Q: The target is the acetylacetone-cleaving enzyme from Sphingomonadaceae: MEIVPELLTTPADIGWSNLVEGIDFKLFFASKETGRWTVLLRCQPGSFFPRHRHLGAGEYYVVKGKMEYRMGVALEGTYGYEPLDVIHEHTAFPEYTELYFTNHGPVVFLDDENNVVSILDHSLLTELSNG

The starting binder is a nanobody, numbered sequentially along its chain: EVQLVESGGGLVQAGGSLRLFCAASGFTVSSYYMAWLRQAPGKRREWVALIDPEGRIFYADSVKDRFTISRDNAKNTVSLQMNSLKPEDTAIYFCARIDHLLSALWGQGTQVTVSS

The two are predicted to dock like this:
């Protein structure tokens, strides 16, 4: 049986893990079977995600702070949906931000020449959480 | 030594088909994200298809339903079947091994030219 069980998770019981400089996460859910993952992000002022592409739809909710990207400014209390195959040139956090984020597939980071630099997915988040 | 070698490119008429191959050495293809990307003259590189270690497959919208990525673990190869080719598919096609937050490994590429 490879079905992920029903779970109830208290965020205080999950430690922060570093994803990149200035951005940490708590892993709430990761499914090897579906590639779906859910995190709470903690983003320091001035941090950002560089150019990236979503290979699965994403959904977010801004718990605190704000996020700036191609759609504009997502303030505290904003819900957003990011469809398949969208490219974000730059996603910035000008102030301390906590973001609930669910993805239905990997996020591919790109350089200025559109070379694939790295992939963020369920397995990487699991590895970083354990380590 | 870790290497990727693409082959199977060529000249084909619009509406035709072509199959690309990527032979990997020095690592096991099933342990990594493997991808096909392409670059047309004067344009930035774009991803085409990707297969993860669990066999989950992703396609760019522009090639969905026309291209098929597959992996042969016994031969340690990745291939791209390209059907219903259009002049817009003309590009150098690259095979890539993609690591998580680290640099990717690339092949030298194989040219595909689709004539009208």
């Amino acid at each position: 049986m490879e079905i992920v069980p029903e779970l109830l998770t208290t965020p205080a019981d999950i430690g922060w893990s570093n994803l990149v400089e200035g951005i940490d996460f708590k892993l709430f859910f990761a499914s090897k079977e579906t590639g779906r993952w859910t995190v709470l992000l903690r983003c320091q002022p001035g941090s950002f995600f560089p150019r990236h592409r979503h290979l699965g739809a994403g959904e977010y909710y801004v718990v605190k702070g704000k996020m700036e990207y191609r759609m504009g400014v997502a303030l505290e209390g904003t819900y957003g949906y990011e469809p398949l195959d969208v490219i974000h040139e730059h996603t910035a956090f000008p102030e301390y931000t906590e973001l609930y984020f669910t993805n239905h597939g990997p996020v591919v980071f790109l350089d200025d020449e559109n070379n694939v630099v790295s992939i963020l997915d369920h397995s990487l988040l699991t590895e970083l959480s354990n380590g | 030594e870790v290497q990727l070698v693409e082959s199977g490119g060529g000249l084909v008429q619009a509406g035709g088909s072509l199959r690309l191959f990527c032979a990997a050495s020095g690592f096991t293809v099933s342990s990594y994200y493997m991808a096909w990307l392409r670059q047309a003259p004067g344009k930035r590189r774009e991803w085409v298809a990707l297969i993860d270690p669990e066999g989950r497959i992703f396609y760019a919208d522009s090639v969905k339903d026309r291209f098929t990525i597959s992996r042969d673990n016994a031969k340690n190869t990745v291939s791209l079947q390209m059907n219903s080719l259009k002049p817009e598919d003309t590009a150098i096609y690259f095979c890539a091994r993609i690591d998580h937050l680290l640099s990717a490994l690339w092949g030298q590429g194989t040219q595909v030219t689709v004539s009208s």

Where is the site?

A: It spans the target's Ser31 to Gly35, Arg51 to Leu55, Leu84 and Asp85, His104 to Pro106, and a stretch from Asp112 to Leu124 that runs from loop through strand into helix. Structures and outcomes here are computed, with each change judged from a predicted interface rather than measured. The starting nanobody, our first reference, has no reliable placement on the target.

Q: What does L50S do in CDR2?

A: Leu50 has no assignable contacts, and the variant ranks worse. It is also unplaced, so contacts cannot explain the cost of a small polar side chain here.

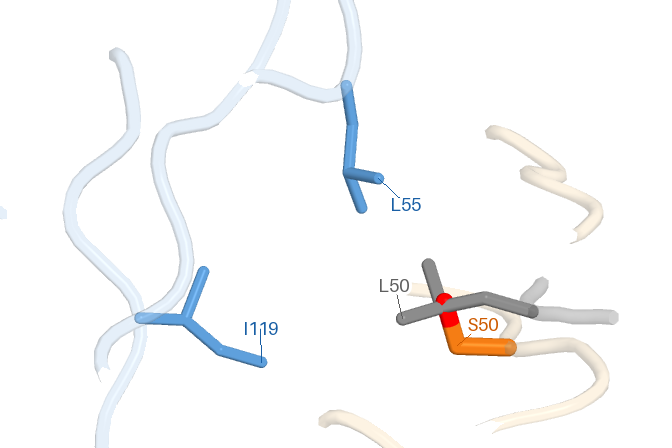
L50S near target Leu55 and Ile119, with the old side chain gray, the new one orange and target residues blue. These views use one predicted model apiece and draw its polar contacts as dashes; the discussion ignores those that don't recur across predictions.

Q: And Y33H/R56K/L101H/L102F?

A: These residues, spread over all three CDRs, have no known partners. Computed binding goes down. The pose stays uncertain, and no single change can be blamed.

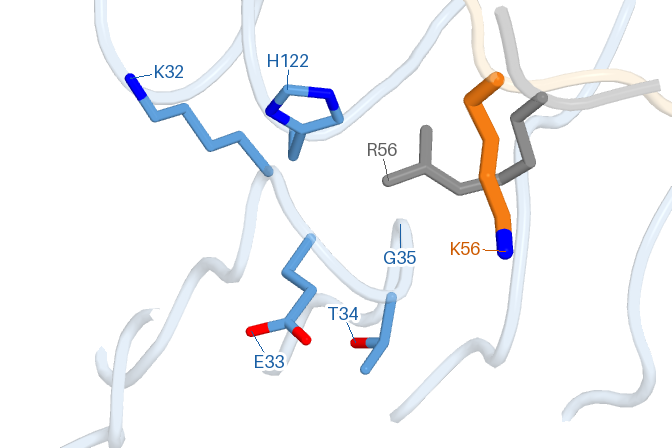
R56K with target Lys32 to Gly35 and His122.

Q: What about I98F/H100Q/S103A/A104S?

A: All four lie in CDR3, whose contacts are undefined. The variant comes out behind in the prediction, with no dependable structure to say why.

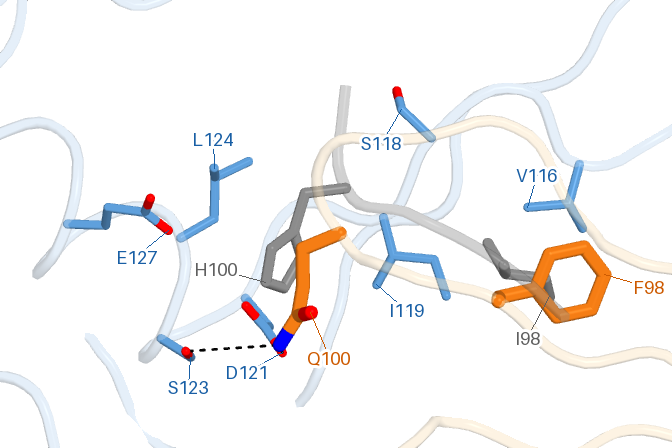
H100Q and I98F with target Val116, Ile119, Asp121 and Leu124.

Q: How does L50F fare?

A: Leu50 is still without a known partner, and the design ranks about the same. Though it remains unplaced, the contrast with serine suggests that this position prefers a bulky nonpolar side chain.

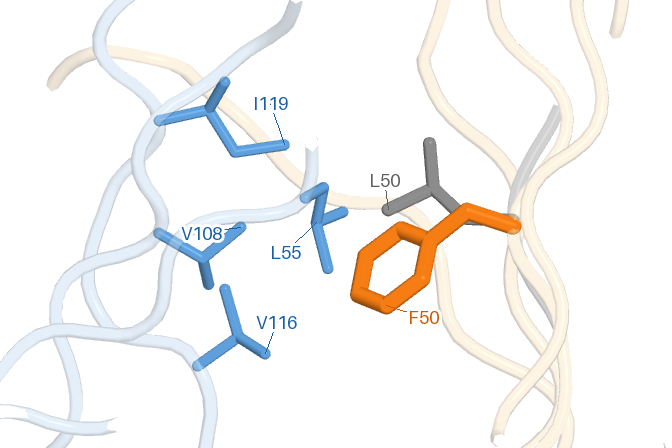
L50F with target Leu55, Val108, Val116 and Ile119.

Q: And L101F?

A: Leu101 in CDR3 has no established contacts. Computed binding holds level. Exchanging an aliphatic side chain for an aromatic one does not settle the pose.

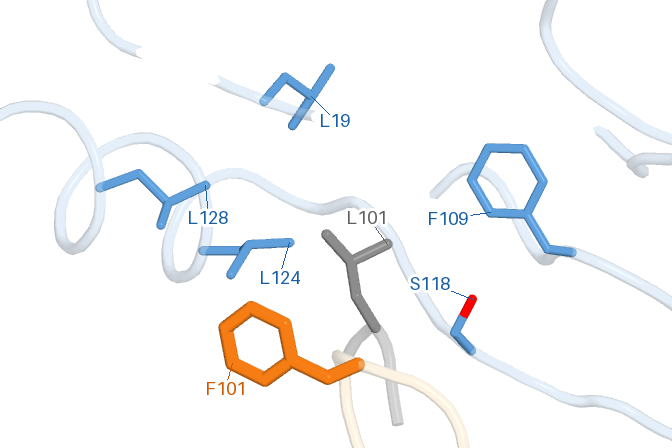
L101F with target Leu19, Phe109, Leu124 and Leu128.

Q: What comes of L50F/E54G/H100D/L102S?

A: None of these CDR2 and CDR3 residues has a defined partner. The variant is less likely to bind, by the model, and is still unplaced. L50F was neutral alone, so the cost probably involves the other changes.

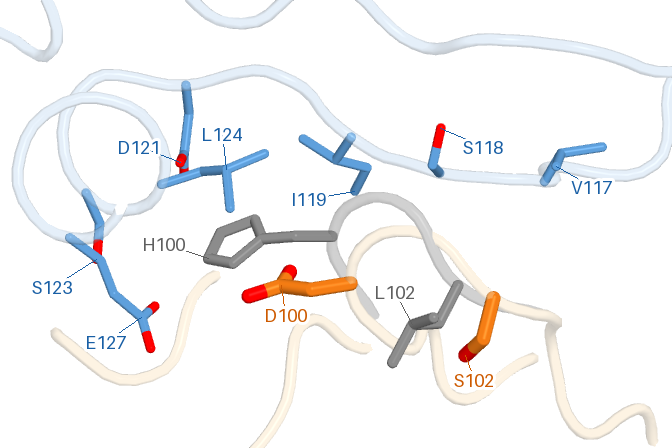
H100D and L102S with target Val117 to Ile119, Asp121 and Ser123.

Q: What does Y33I do?

A: What Tyr33 in CDR1 touches is unknown. The design ranks worse. Losing the aromatic ring may matter, but no trustworthy pose confirms it.

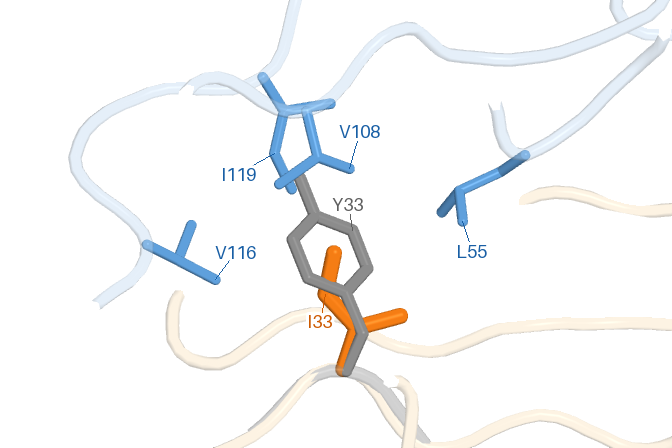
Y33I with target Leu55, Val116 and Ile119, the old binder laid onto the new pose.

Q: And Y33F/L50M/R56E/L101R?

A: Again the old residues cannot be matched to the target. This variant is expected to be a weaker binder. It reverses one charge and adds another, but its uncertain placement leaves the cause open.

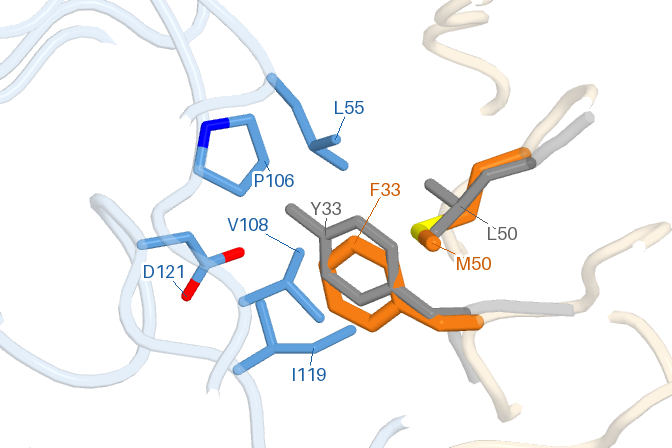
Y33F and L50M with target Leu55, Pro106, Ile119 and Asp121.

Q: What about Y33F/E54D/F58Y/L101Q?

A: These positions, two of them in CDR2, have no defined contacts in the reference. The variant comes out ahead in the prediction and becomes the reference.

The nanobody now has a credible placement. Its Phe33 rests against the target's Ile119 and Asp121, its Asp54 forms a salt bridge with target Lys32, and its Tyr58 lies on target Leu55, Gly105 and Pro106. Gln101 has no consistent partner. Rings on nonpolar surface and a matched charge pair are plausible reasons, though no change is isolated.

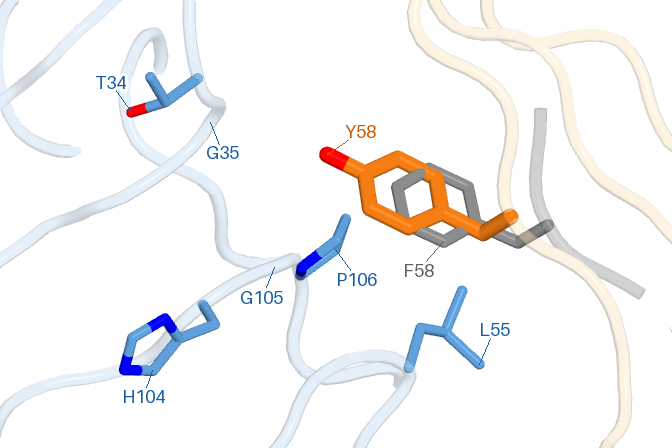
F58Y with target Leu55 and His104 to Pro106.

Q: What does L50D do on this reference?

A: The binder's Leu50 only grazes target Leu55 and Ile119. Computed binding goes down sharply, and the placement is lost. A carboxylate beside two nonpolar side chains probably gives up water without gaining a partner, which fits the earlier result with polar serine.

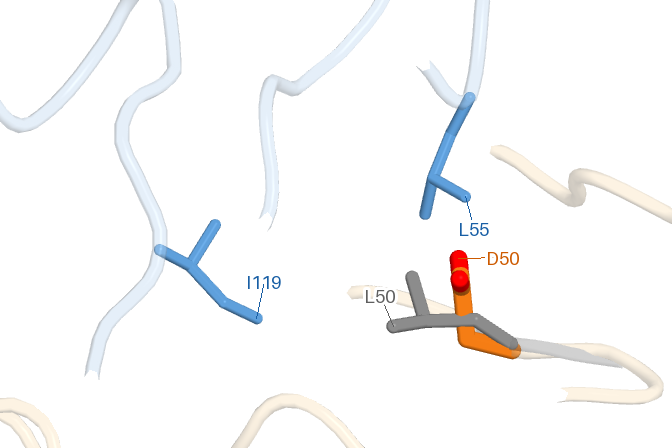
L50D with target Leu55 and Ile119, the variant laid onto the earlier design's pose.

Q: And F33Y/R56I/H100S/Q101L?

A: The binder's Phe33 sits on Ile119 and Asp121. Its Arg56 hydrogen-bonds to the backbone of target Glu33 and Thr34 and leans on Thr34 and Gly35. Its His100 hydrogen-bonds to Asp121 and lies against Ser123 and Leu124, while Gln101 is free.

The variant ranks far worse and has no reliable pose. Three contacting residues change together, so the loss cannot be assigned.

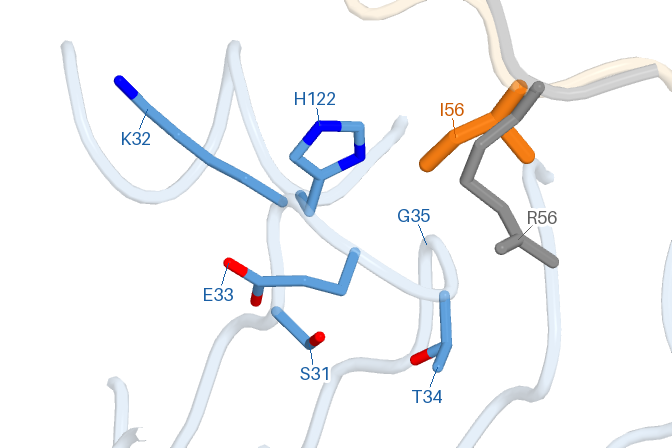
R56I with target Ser31 to Gly35 and His122.

Q: How does F33W/L50P/R56P/A104M fare?

A: The binder's Phe33 and Arg56 hold the contacts just described, Leu50 skims target Leu55 and Ile119, and Ala104 brushes target Val116. The design is much less likely to bind, by the model, and its pose becomes uncertain. The prolines could distort CDR2, or tryptophan could crowd the interface.

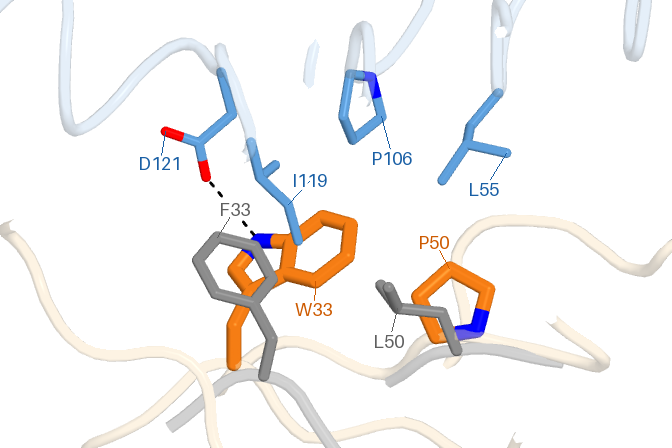
F33W and L50P with target Leu55, Pro106, Ile119 and Asp121.

Q: What does L102G do?

A: Leu102 in CDR3 makes only glancing contact with target Val117. The prediction is essentially unchanged, so the reference stays. Gly102 forms a backbone-to-backbone hydrogen bond with Val117, while the binder's Phe33 loses touch with Asp121. The gain and loss may cancel, and the leucine side chain seems dispensable.

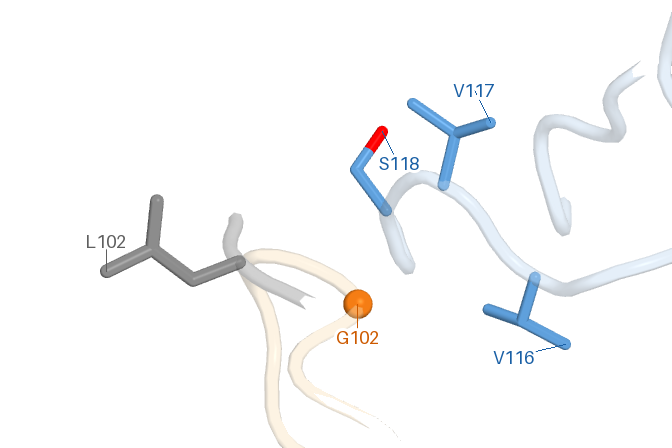
L102G with target Val116, Val117 and Ser118.

Q: And F33D/Y59W/H100L/Q101M?

A: The binder's Phe33 and His100 both meet target Asp121 and its neighbors, whereas Tyr59 and Gln101 have no lasting contacts. The variant falls far behind in the prediction and cannot be placed. Aspartate at 33 would put like charges together, and the leucine side chain at 100 cannot hydrogen-bond, so either could contribute.

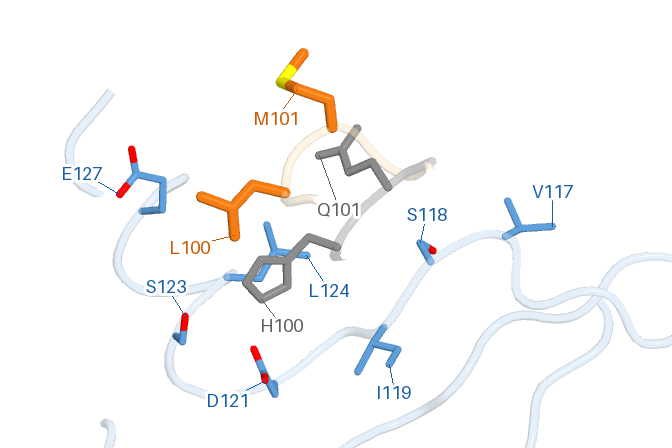
H100L and Q101M with target Ile119, Asp121, Ser123 and Leu124.

Q: What about R56I alone?

A: The binder's Arg56 lies along target Thr34 and Gly35, hydrogen-bonding to the backbone of Glu33 and Thr34. The variant is expected to be a much stronger binder and becomes the reference.

Ile56 nestles against target Lys32, Glu33 and Thr34. The binder's Asp54 trades its Lys32 salt bridge for a hydrogen bond to His122, and its Tyr58 leaves Leu55. A compact branched side chain may fit this loop better than a long, flexible one, and it removes a positive charge near Lys32. The earlier loss with R56I therefore probably came from the accompanying changes.

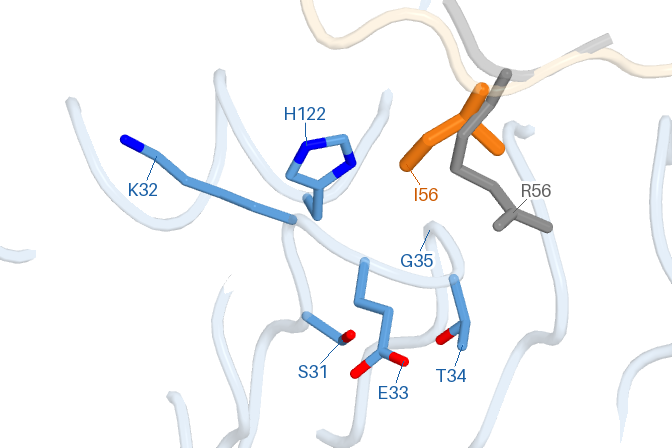
R56I with target Ser31 to Gly35 and His122.

Q: What comes of F33L/D54V/I98L/H100N?

A: The binder's Phe33 covers Ile119 and Asp121, Asp54 hydrogen-bonds to His122, and Ile98 sits against Val116 and Ile119. Its His100 touches Ile119, Ser123 and Leu124 and hydrogen-bonds to Asp121.

Computed binding drops steeply, and the placement dissolves. Three of these residues surround target Ile119, so reshaping them together may spoil that fit, and valine cannot make Asp54's hydrogen bond.

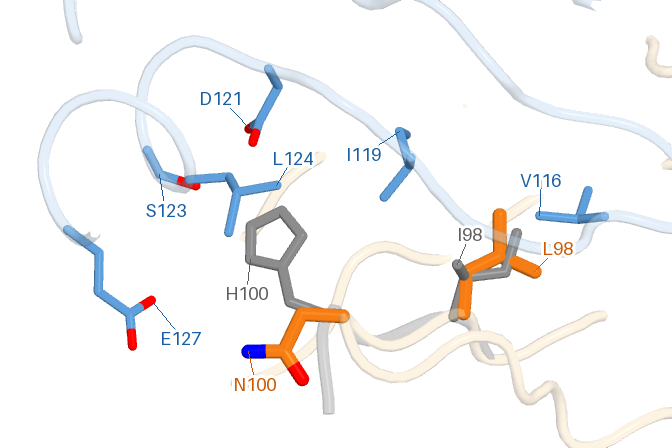
H100N and I98L with target Val116, Ile119, Asp121 and Leu124, the variant laid onto the earlier design's pose.

Q: And Y59R/L102G?

A: The binder's Tyr59 just reaches target Leu84, and Leu102 has no steady partner in this reference. The pair ranks better and is carried forward.

Arg59 still only grazes Leu84, and Gly102 lightly meets target Val116 to Ser118. The binder's His100 gains a backbone-to-backbone hydrogen bond with Ile119, closer contact with Asp121, and a hydrogen bond to Ser123 in place of packing. Its Arg45 loses a backbone hydrogen bond to target Asn114. Glycine may let CDR3 settle against the target strand, but it was neutral on an earlier reference, so neither change earns the credit alone.

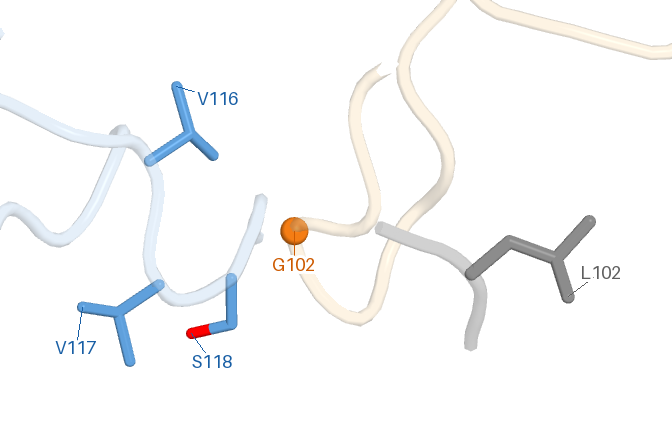
L102G with target Val116 to Ser118, the old binder laid onto the new pose.

Q: Which design is best overall?

A: The one from that step, Y33F/E54D/R56I/F58Y/Y59R/L101Q/L102G relative to the start. It ranks far better than the starting nanobody and has a confident predicted interface: EVQLVESGGGLVQAGGSLRLFCAASGFTVSSYFMAWLRQAPGKRREWVALIDPDGIIYRADSVKDRFTISRDNAKNTVSLQMNSLKPEDTAIYFCARIDHQGSALWGQGTQVTVSS

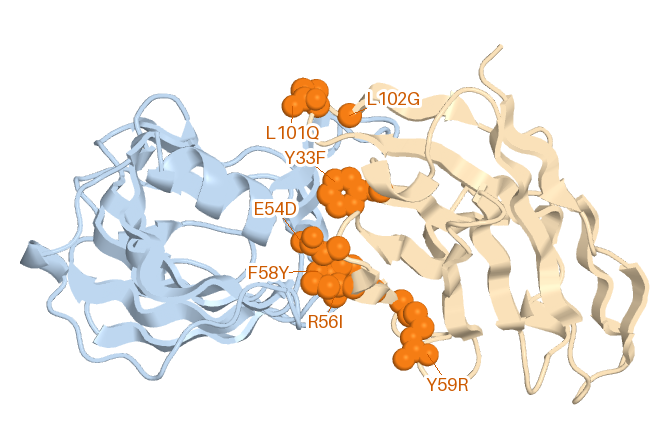
The whole final complex, target pale blue and binder pale orange, with side chains that differ from the start as orange spheres.

Q: What does this target want from a binder?

A: The predictions favor nonpolar cover for target Val116 and Ile119, supplied by the binder's Ile98 and Phe33, with His100 hydrogen-bonding to Ile119, Asp121 and Ser123. Every variant replacing His100 ranks worse, though always alongside other changes.

In CDR2 they favor isoleucine at 56 against the target's Lys32 loop, the clearest single gain. Beside it go a short hydrogen-bonding residue at 54 for His122 and an aromatic ring at 58 over Gly105 and Pro106. The framework also contributes: Trp47 and Asp61 hydrogen-bond to target Asp85, and Arg44 to the backbone of Asp112. Position 102 can do without a side chain.

They disfavor serine and especially aspartate at 50, where bulky nonpolar residues do better, and isoleucine at 33. Reworking several contacts around Ile119 and Asp121 at once also fares badly. Two like-charge pairs remain untested, the binder's Arg44 near target Arg51 and its Asp52 near target Asp121.